# Mutating an antibody Fv against Veillonella SarZ

Target, the HTH-type transcriptional regulator SarZ from Veillonella (possibly a single domain): MARARVRLARYISLLYRYSQVYFSEHLKKYQLGSGQYIFFMEAIRNDGITQEQLSNNIEIDKATTARAVAKLIEAGYFTKVNNAEDRRAYNIYATDKARDMRKDIENVLDEWNEKLFKGFTKDERNFYHSLTQRIYENISKDDFFKNR

Starting Fv, heavy chain (HC) and light chain (LC) variable domains: VH: QVQLVQSGAEVKKPGSSVKVSCKASGGSFNDHRIGWVRQAPGQGLEWVGSVYPTSGSTNYARKFQGRVTITADKSSNIAYMELTSLRFEDTAVYYCARQVRSGDITRPQGYDHAMDVWGQGTTVTVSS VL: QSALTQPPSASGSPGQSVTISCTGTYNDVGVLVGYSWYQQHAGKVPKLMIFEVNKRPSGVPDRFSGSKSGNTASLTVSGLQAEDEADYYCSSKDVRTREVVFGGGTKLTVL

A model of the two together, with the target as the first chain:
């Protein structure tokens, strides 16, 4: 019982660490760190998204979001426009560089997923996705996390 | 040095189409975006659109959306601009131009719209 | 109406300096980025003189300089010479539409 409890937490931690190593290495040639990829994908899917909306959608604090956005701008993937009517509002727009490299960056993600699900059937992959989403919803809707 | 060599002058009737080619000579496009700019007689420069040959990604000026198609064949180093439903006001010199390569560390914003190598221009005359 | 406004003409005497302005019409900050300047002599193809606001391509004399303040980019031609007589176009990119825009051009006359 106690050993099974520790095993789940350990696997989650190890898979996260392995993913960070993988993305750190395979995104390097695109001038992306492993922590910036999720912001890249959210912003390119929602062109013109505000920095606040980006923070909310990814569920990461404003300061961390601002640093990730600054890194993406520095790498030439995005620009931000300050709204003249609300100087606190920044809209994030993809550059041609981001659009031109999007498929190559997405392929890095696809390659990682192929490694994770090697030997899995389509039904097994779909079921794993469903179970993982249910686990996420149990945690994200929990009172301890809802107000943090 | 890379030079851009364009197809020859064309005389077209209203309502027809024109397809202008732009070939890299002395090299390749080398992952540069290729832009198209026109200049009507006595007028200024007007951007038409661009293509990134590696991905086929395009941007079009709103004025030309629905009438323009810009393509590239990276294996042959030729870019094309096709303009349909020609009107008298489409009479212009059409230039292709190589945009500065994105990814230069001195260009953190990735907005490499500057055009450093220009083709000789292709005169398109729309006349009855 | 262009998103970039230039004066239709400018003039100066040999040896003097002339500044050509290029003003964005948008109120939001950061819409237009990557200002560049082109020189075009009559009957010739345009030539890139300045890119990224203030950088010169190889082969462009250092008497051509660029700057930006607020929504206005500027091209300054110092030590004016007869061969500087040409049309000058500014250009920028609208980050929201991804369109490249040109100003209307400025005819520079050397007196």
């Amino acid at each position: 019982m106690a050993r099974a409890r520790v095993r789940l937490a350990r696997y989650i931690s190890l898979l996260y660490r392995y993913s960070q190593v993988y993305f750190s290495e395979h995104l390097k040639k695109y001038q992306l760190g492993s922590g910036q990829y999720i912001f890249f994908m959210e912003a390119i899917r929602n062109d013109g998204i505000t920095q606040e909306q980006l923070s909310n959608n990814i569920e990461i604090d404003k300061a961390t979001t601002a640093r990730a956005v600054a890194k993406l701008i520095e790498a030439g993937y995005f620009t931000k426009v300050n709204n003249a009517e609300d100087r606190r509002a920044y809209n994030i727009y993809a550059t041609d560089k981001a659009r031109d490299m999007r498929k190559d960056i997405e392929n890095v993600l696809d390659e990682w997923n192929e490694k994770l699900f090697k030997g899995f059937t389509k039904d097994e992959r779909n079921f794993y996705h469903s179970l993982t989403q249910r686990i996420y919803e149990n945690i994200s809707k929990d009172d301890f996390f809802k107000n943090r | 040095q890379v030079q851009l060599v364009q197809s020859g002058a064309e005389v077209k009737k209203p309502g027809s189409s024109v397809k202008v080619s732009c070939k890299a000579s002395g090299g390749s496009f080398n992952d540069h975006r290729i832009g198209w700019v026109r200049q009507a007689p006595g007028q200024g420069l007007e951007w038409v659109g661009s293509v990134y040959p590696t991905s086929g990604s395009t941007n079009y000026a709103r004025k030309f959306q629905g009438r323009v198609t810009i393509t590239a064949d990276k294996s042959s180093n030729i870019a094309y601009m096709e303009l349909t439903s020609l009107r008298f006001e489409d009479t212009a010199v059409y230039y292709c131009a190589r945009q500065v390569r994105s990814g230069d560390i001195t260009r953190p914003q990735g907005y490499d719209h500057a055009m450093d190598v220009w083709g000789q221009g292709t005169t398109v005359t729309v006349s009855s | 109406q262009s998103a970039l406004t230039q004066p239709p003409s400018a003039s100066g005497s040999p040896g003097q300096s002339v500044t050509i302005s290029c003003t964005g019409t948008y109120n939001d900050v950061g819409v237009l980025v990557g200002y560049s300047w082109y020189q075009q002599h009559a009957g010739k193809v345009p030539k890139l003189m300045i890119f990224e606001v203030n950088k010169r391509p190889s082969g462009v004399p250092d008497r051509f300089s660029g700057s930006k303040s607020g929504n206005t980019a500027s091209l300054t031609v110092s030590g004016l010479q007869a061969e500087d007589e040409a049309d000058y176009y500014c250009s920028s990119k609208d980050v929201r539409t991804r369109e490249v825009v040109f100003g209307g051009g400025t005819k520079l006359t050397v007196l």

Numbering runs sequentially along each chain, with no antibody scheme applied. Binder residues are marked HC or LC, and unmarked residues belong to the target.

The site combined strand residues T79 to N82, Y93 and A94 with a helical stretch containing D96, K97, R99, D100 and M101. Loop residues such as D47, A84, R87 and T95 lay around them. All structures and binding effects here were computed, and none was tested by experiment.

A script chose the mutations. Each mutant was built on the running best and compared with it, beginning with the starting Fv.

## 1. LC K93Y

The LC K93Y mutant was dropped, as it was predicted to bind the target worse. In CDR-L3, LC K93 had formed a salt bridge with D96. With tyrosine there, the complex could not be modeled reliably. Replacing a flexible, positive side chain with a neutral ring probably cost a useful charge pair.

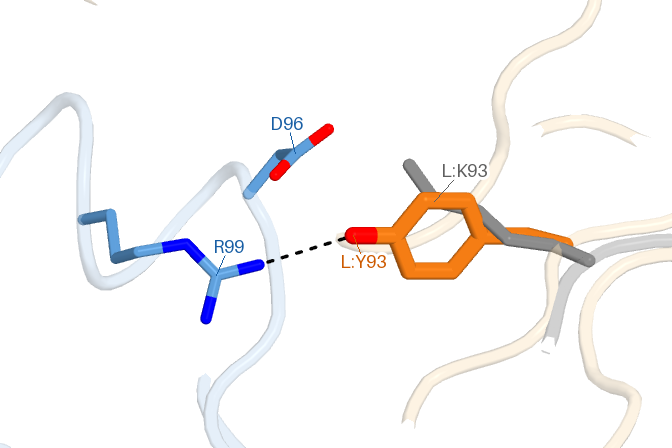
LC K93Y near target D96 and R99, with the old side chain in gray, the new one in orange and target residues in blue. In every panel, a dashed line is a polar contact in that particular model; the description keeps to bonds found in a majority of the models.

## 2. HC Q109V

My read on HC Q109V was a probable loss in affinity, so the running best stood. HC Q109, in CDR-H3, had only grazed I73, G76 and F78, and the mutant had no dependable placement on the target. Such faint contacts did not explain the loss. The β-branched valine may have disturbed the loop's shape.

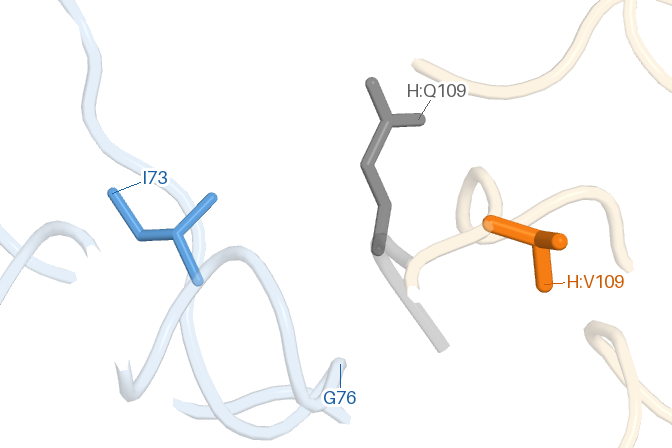
HC Q109V overlaid on the earlier design's pose, with target I73 and G76.

## 3. LC V95S

With LC V95S, the predicted hold on the target was far looser, and the mutation was discarded. LC V95 in CDR-L3 had rested against the strand residue T79, whereas the serine mutant's binding mode was uncertain. Serine is smaller and polar, so it probably could not replace valine's nonpolar packing.

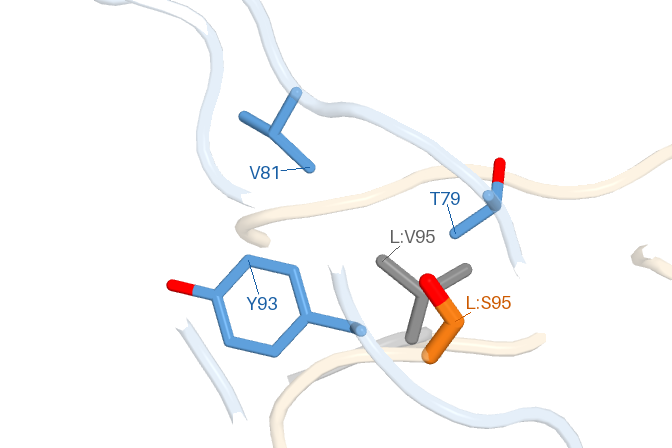
LC V95S overlaid on the earlier design's pose, with target T79, V81 and Y93.

## 4. LC V29D

The LC V29D mutant showed no real gain or loss in predicted binding and was not kept. LC V29 in CDR-L1 had made a backbone-to-backbone hydrogen bond with N82. Aspartate preserved it and added a salt bridge to R87. A main-chain bond can survive a side-chain swap, and the new charge pair may only have repaid the cost of drawing charged groups out of water.

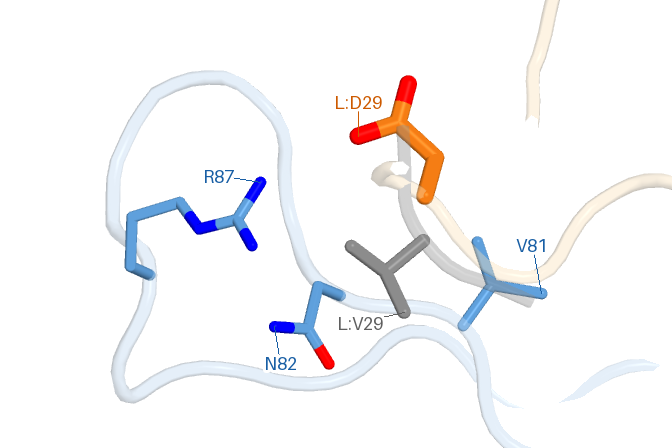
LC V29D with target V81, N82 and R87.

## 5. LC D28I

I read LC D28I as probably making no real difference to affinity, and the running best was unchanged. LC D28, also in CDR-L1, had brushed V81, N82 and A84. Isoleucine packed against A84, but alanine offers little surface to bury, which may be why the closer contact brought no benefit.

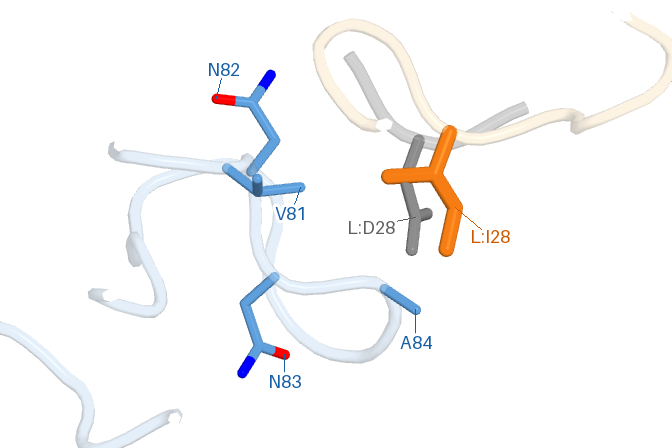
LC D28I beside target V81, N82, N83 and A84.

## 6. LC R98F

LC R98F made the modeled grip far looser and was set aside. In CDR-L3, LC R98 had formed a salt bridge with D47 and lain against R99, despite their like charges. The phenylalanine mutant yielded no trustworthy complex. Any relief from repulsion was apparently outweighed by losing arginine's reach and its pairing with D47.

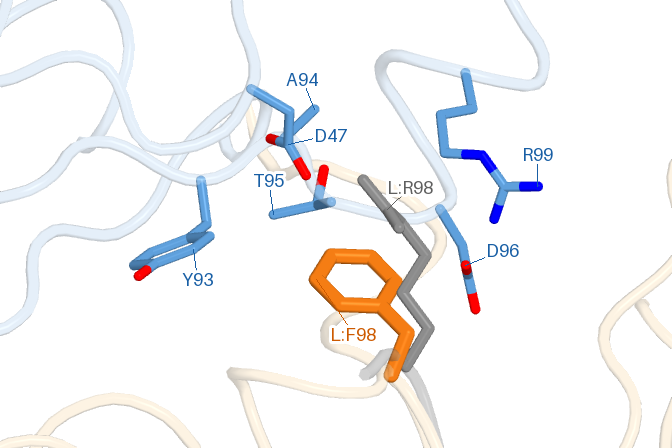
LC R98F overlaid on the earlier design's pose, with target D47, Y93, A94, T95, D96 and R99.

## 7. LC V95W

The LC V95W mutant was predicted to bind far worse and was dropped. Valine's packing against T79 gave way to an uncertain fit for the whole Fv. Tryptophan offers ample nonpolar surface, so its bulk was the likelier problem. Together with the serine result, this suggested a snug space suited to a compact, nonpolar side chain.

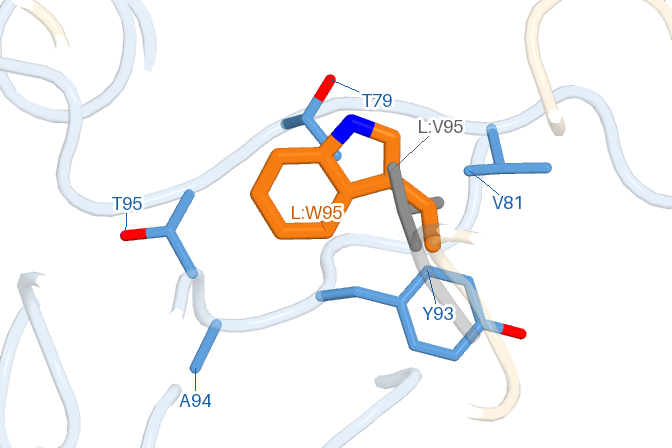
LC V95W among target T79, V81, Y93, A94 and T95.

## 8. HC R33N and HC Y111T

My read on HC R33N with HC Y111T was a probable drop in affinity, and neither was retained. HC R33 in CDR-H1 had packed against D96 and formed salt bridges with D96 and D100. HC Y111 in CDR-H3 had leaned on T79 and T95. The double mutant could not be placed reliably. Lost charge pairing was a plausible cause, but this mutant could not separate it from the removal of the ring.

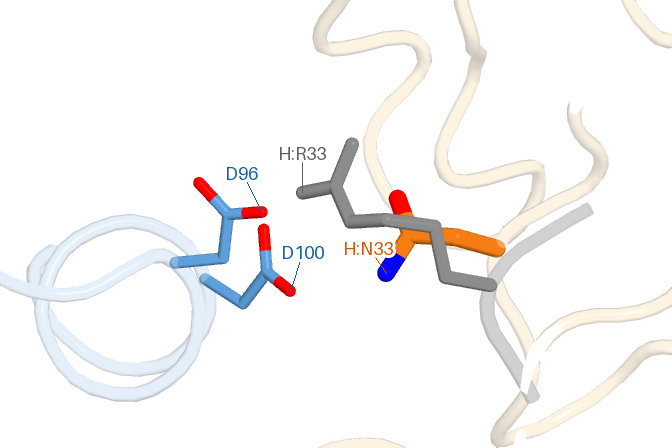
HC R33N with target D96 and D100.

## 9. HC R33M

HC R33M alone loosened the predicted hold, leaving the starting Fv as the running best. The arginine had paired with D96 and D100, while methionine gave no convincing bound arrangement. Methionine is long and flexible but uncharged. As with asparagine, the result suggested that this acidic patch called for a positive partner.

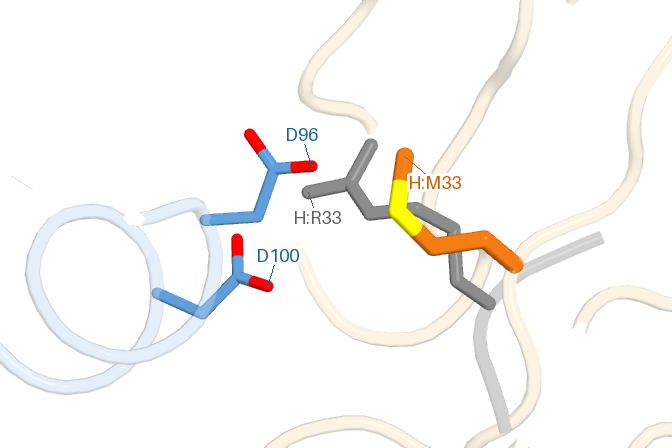
HC R33M with target D96 and D100.

## 10. HC Y52K and HC S57N

The mutant carrying HC Y52K and HC S57N was predicted to bind better and became the running best. Both positions lay in CDR-H2. HC Y52 had packed against D100, and lysine kept that contact while adding a salt bridge. HC S57 had merely skimmed R99 and D100, whereas asparagine hydrogen-bonded to D100 and the backbone of R99. The unchanged HC S55 also gained a hydrogen bond to D100.

Surrounding a carboxylate with positive charge and hydrogen-bond donors probably accounted for the gain, though neither mutation was tested alone. Elsewhere in this model, HC Y111 no longer made steady contact with the target.

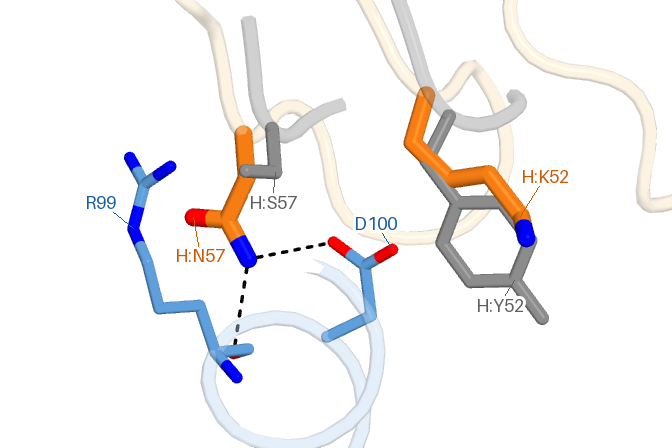
HC S57N and HC Y52K with target R99 and D100.

## 11. HC G110R and HC Y111D

I judged HC G110R with HC Y111D to leave predicted affinity about the same, so neither was carried forward. In CDR-H3, HC G110 had lightly touched G76 and T95, and HC Y111 had had no lasting contact. Neither new residue engaged the target consistently. There was probably little to lose here, although opposing effects could have canceled.

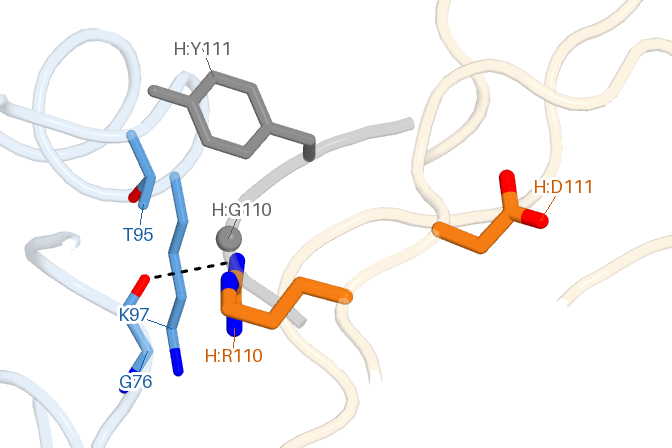
HC G110R and HC Y111D, with the old binder overlaid on the new pose, near target G76, T95 and K97.

## 12. HC P108D

HC P108D gave a looser predicted hold and was discarded. HC P108 in CDR-H3 had just reached G76, and aspartate found no stable partner on the target. That small difference did not account for the outcome. Proline restricts the backbone, so it may have helped hold this long loop in shape.

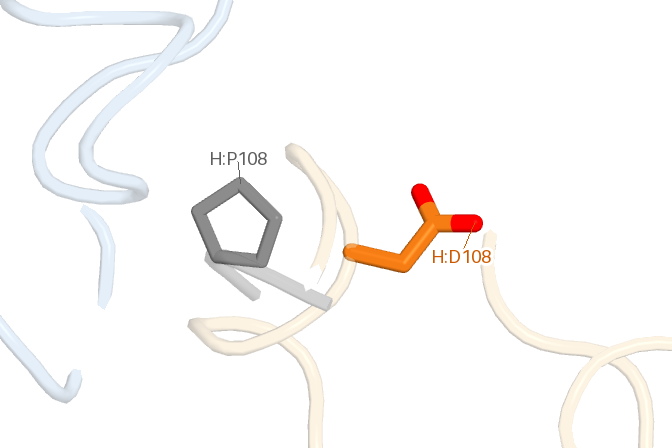
HC P108D, with the old binder overlaid on the new pose and no target residue close enough to draw.

## 13. HC Y111N

The HC Y111N mutant was predicted to bind better and took over as the running best. Where tyrosine had lacked a steady contact, asparagine packed against T95 and hydrogen-bonded to the backbone of D96. Its short, neutral amide seemed able to nestle close to the start of the helix.

The similarly sized aspartate had made no such contacts, perhaps because it lacks the amide's donor group and shares the charge of D96. That comparison was tentative, since both aspartate and threonine had been tried only alongside another mutation.

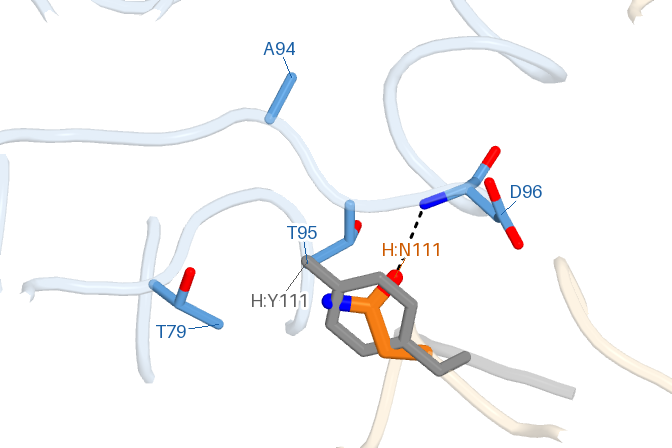
HC Y111N with target T79, A94, T95 and D96.

## 14. HC D104Q and LC V95Y

My read on HC D104Q with LC V95Y was a probable large loss in affinity, and both were dropped. The backbone of HC D104 in CDR-H3 had hydrogen-bonded to K97, and LC V95 had packed against T79. The mutant's position on the target was unresolved. Crowding by tyrosine would fit the tryptophan result, but the share due to HC D104Q remained unknown.

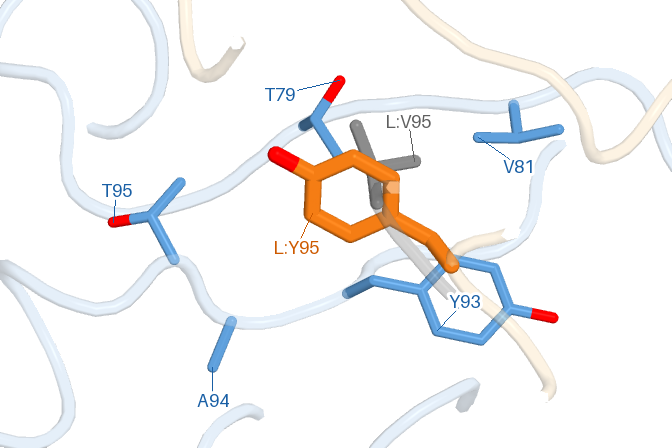
LC V95Y among target T79, V81, Y93, A94 and T95.

## The final design

The overall best carried HC Y52K, HC S57N and HC Y111N. It was predicted to bind far better than the starting Fv, and its interface was modeled with confidence.

Final sequence: VH: QVQLVQSGAEVKKPGSSVKVSCKASGGSFNDHRIGWVRQAPGQGLEWVGSVKPTSGNTNYARKFQGRVTITADKSSNIAYMELTSLRFEDTAVYYCARQVRSGDITRPQGNDHAMDVWGQGTTVTVSS VL: QSALTQPPSASGSPGQSVTISCTGTYNDVGVLVGYSWYQQHAGKVPKLMIFEVNKRPSGVPDRFSGSKSGNTASLTVSGLQAEDEADYYCSSKDVRTREVVFGGGTKLTVL

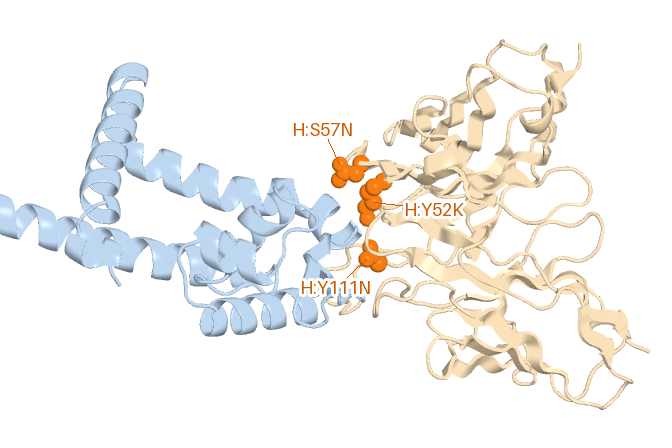
The whole final complex, with the target in pale blue, the binder in pale orange and side chains that differ from the start as orange spheres.

## What the predictions favor against SarZ

The predictions favored positive and hydrogen-bonding side chains facing the target's acidic residues. HC R33 paired with D96 and D100, LC K93 with D96, and LC R98 with D47, even with R99 close by. Around D100, the favored set was HC K52, HC S55 and HC N57, although the lysine retained only its packing in the final model.

Short amides suited the target's accessible backbone, with HC N57 reaching R99 and HC N111 reaching D96. Against T79, the models preferred the compact, nonpolar valine at LC 95. Supporting contacts, never tested by mutation, included HC I105 against Y30 and M101, LC R96 against Y93, and HC N59 with D96 and R99.

The predictions argued against neutralizing HC R33, LC K93 or LC R98, and against a small polar residue or large aromatic at LC 95. They also favored leaving HC P108 and HC Q109 in place despite their faint contacts. Extra contacts from LC 28 and LC 29 brought no predicted gain, so the better prospects lay along the target helix from D96 to D100.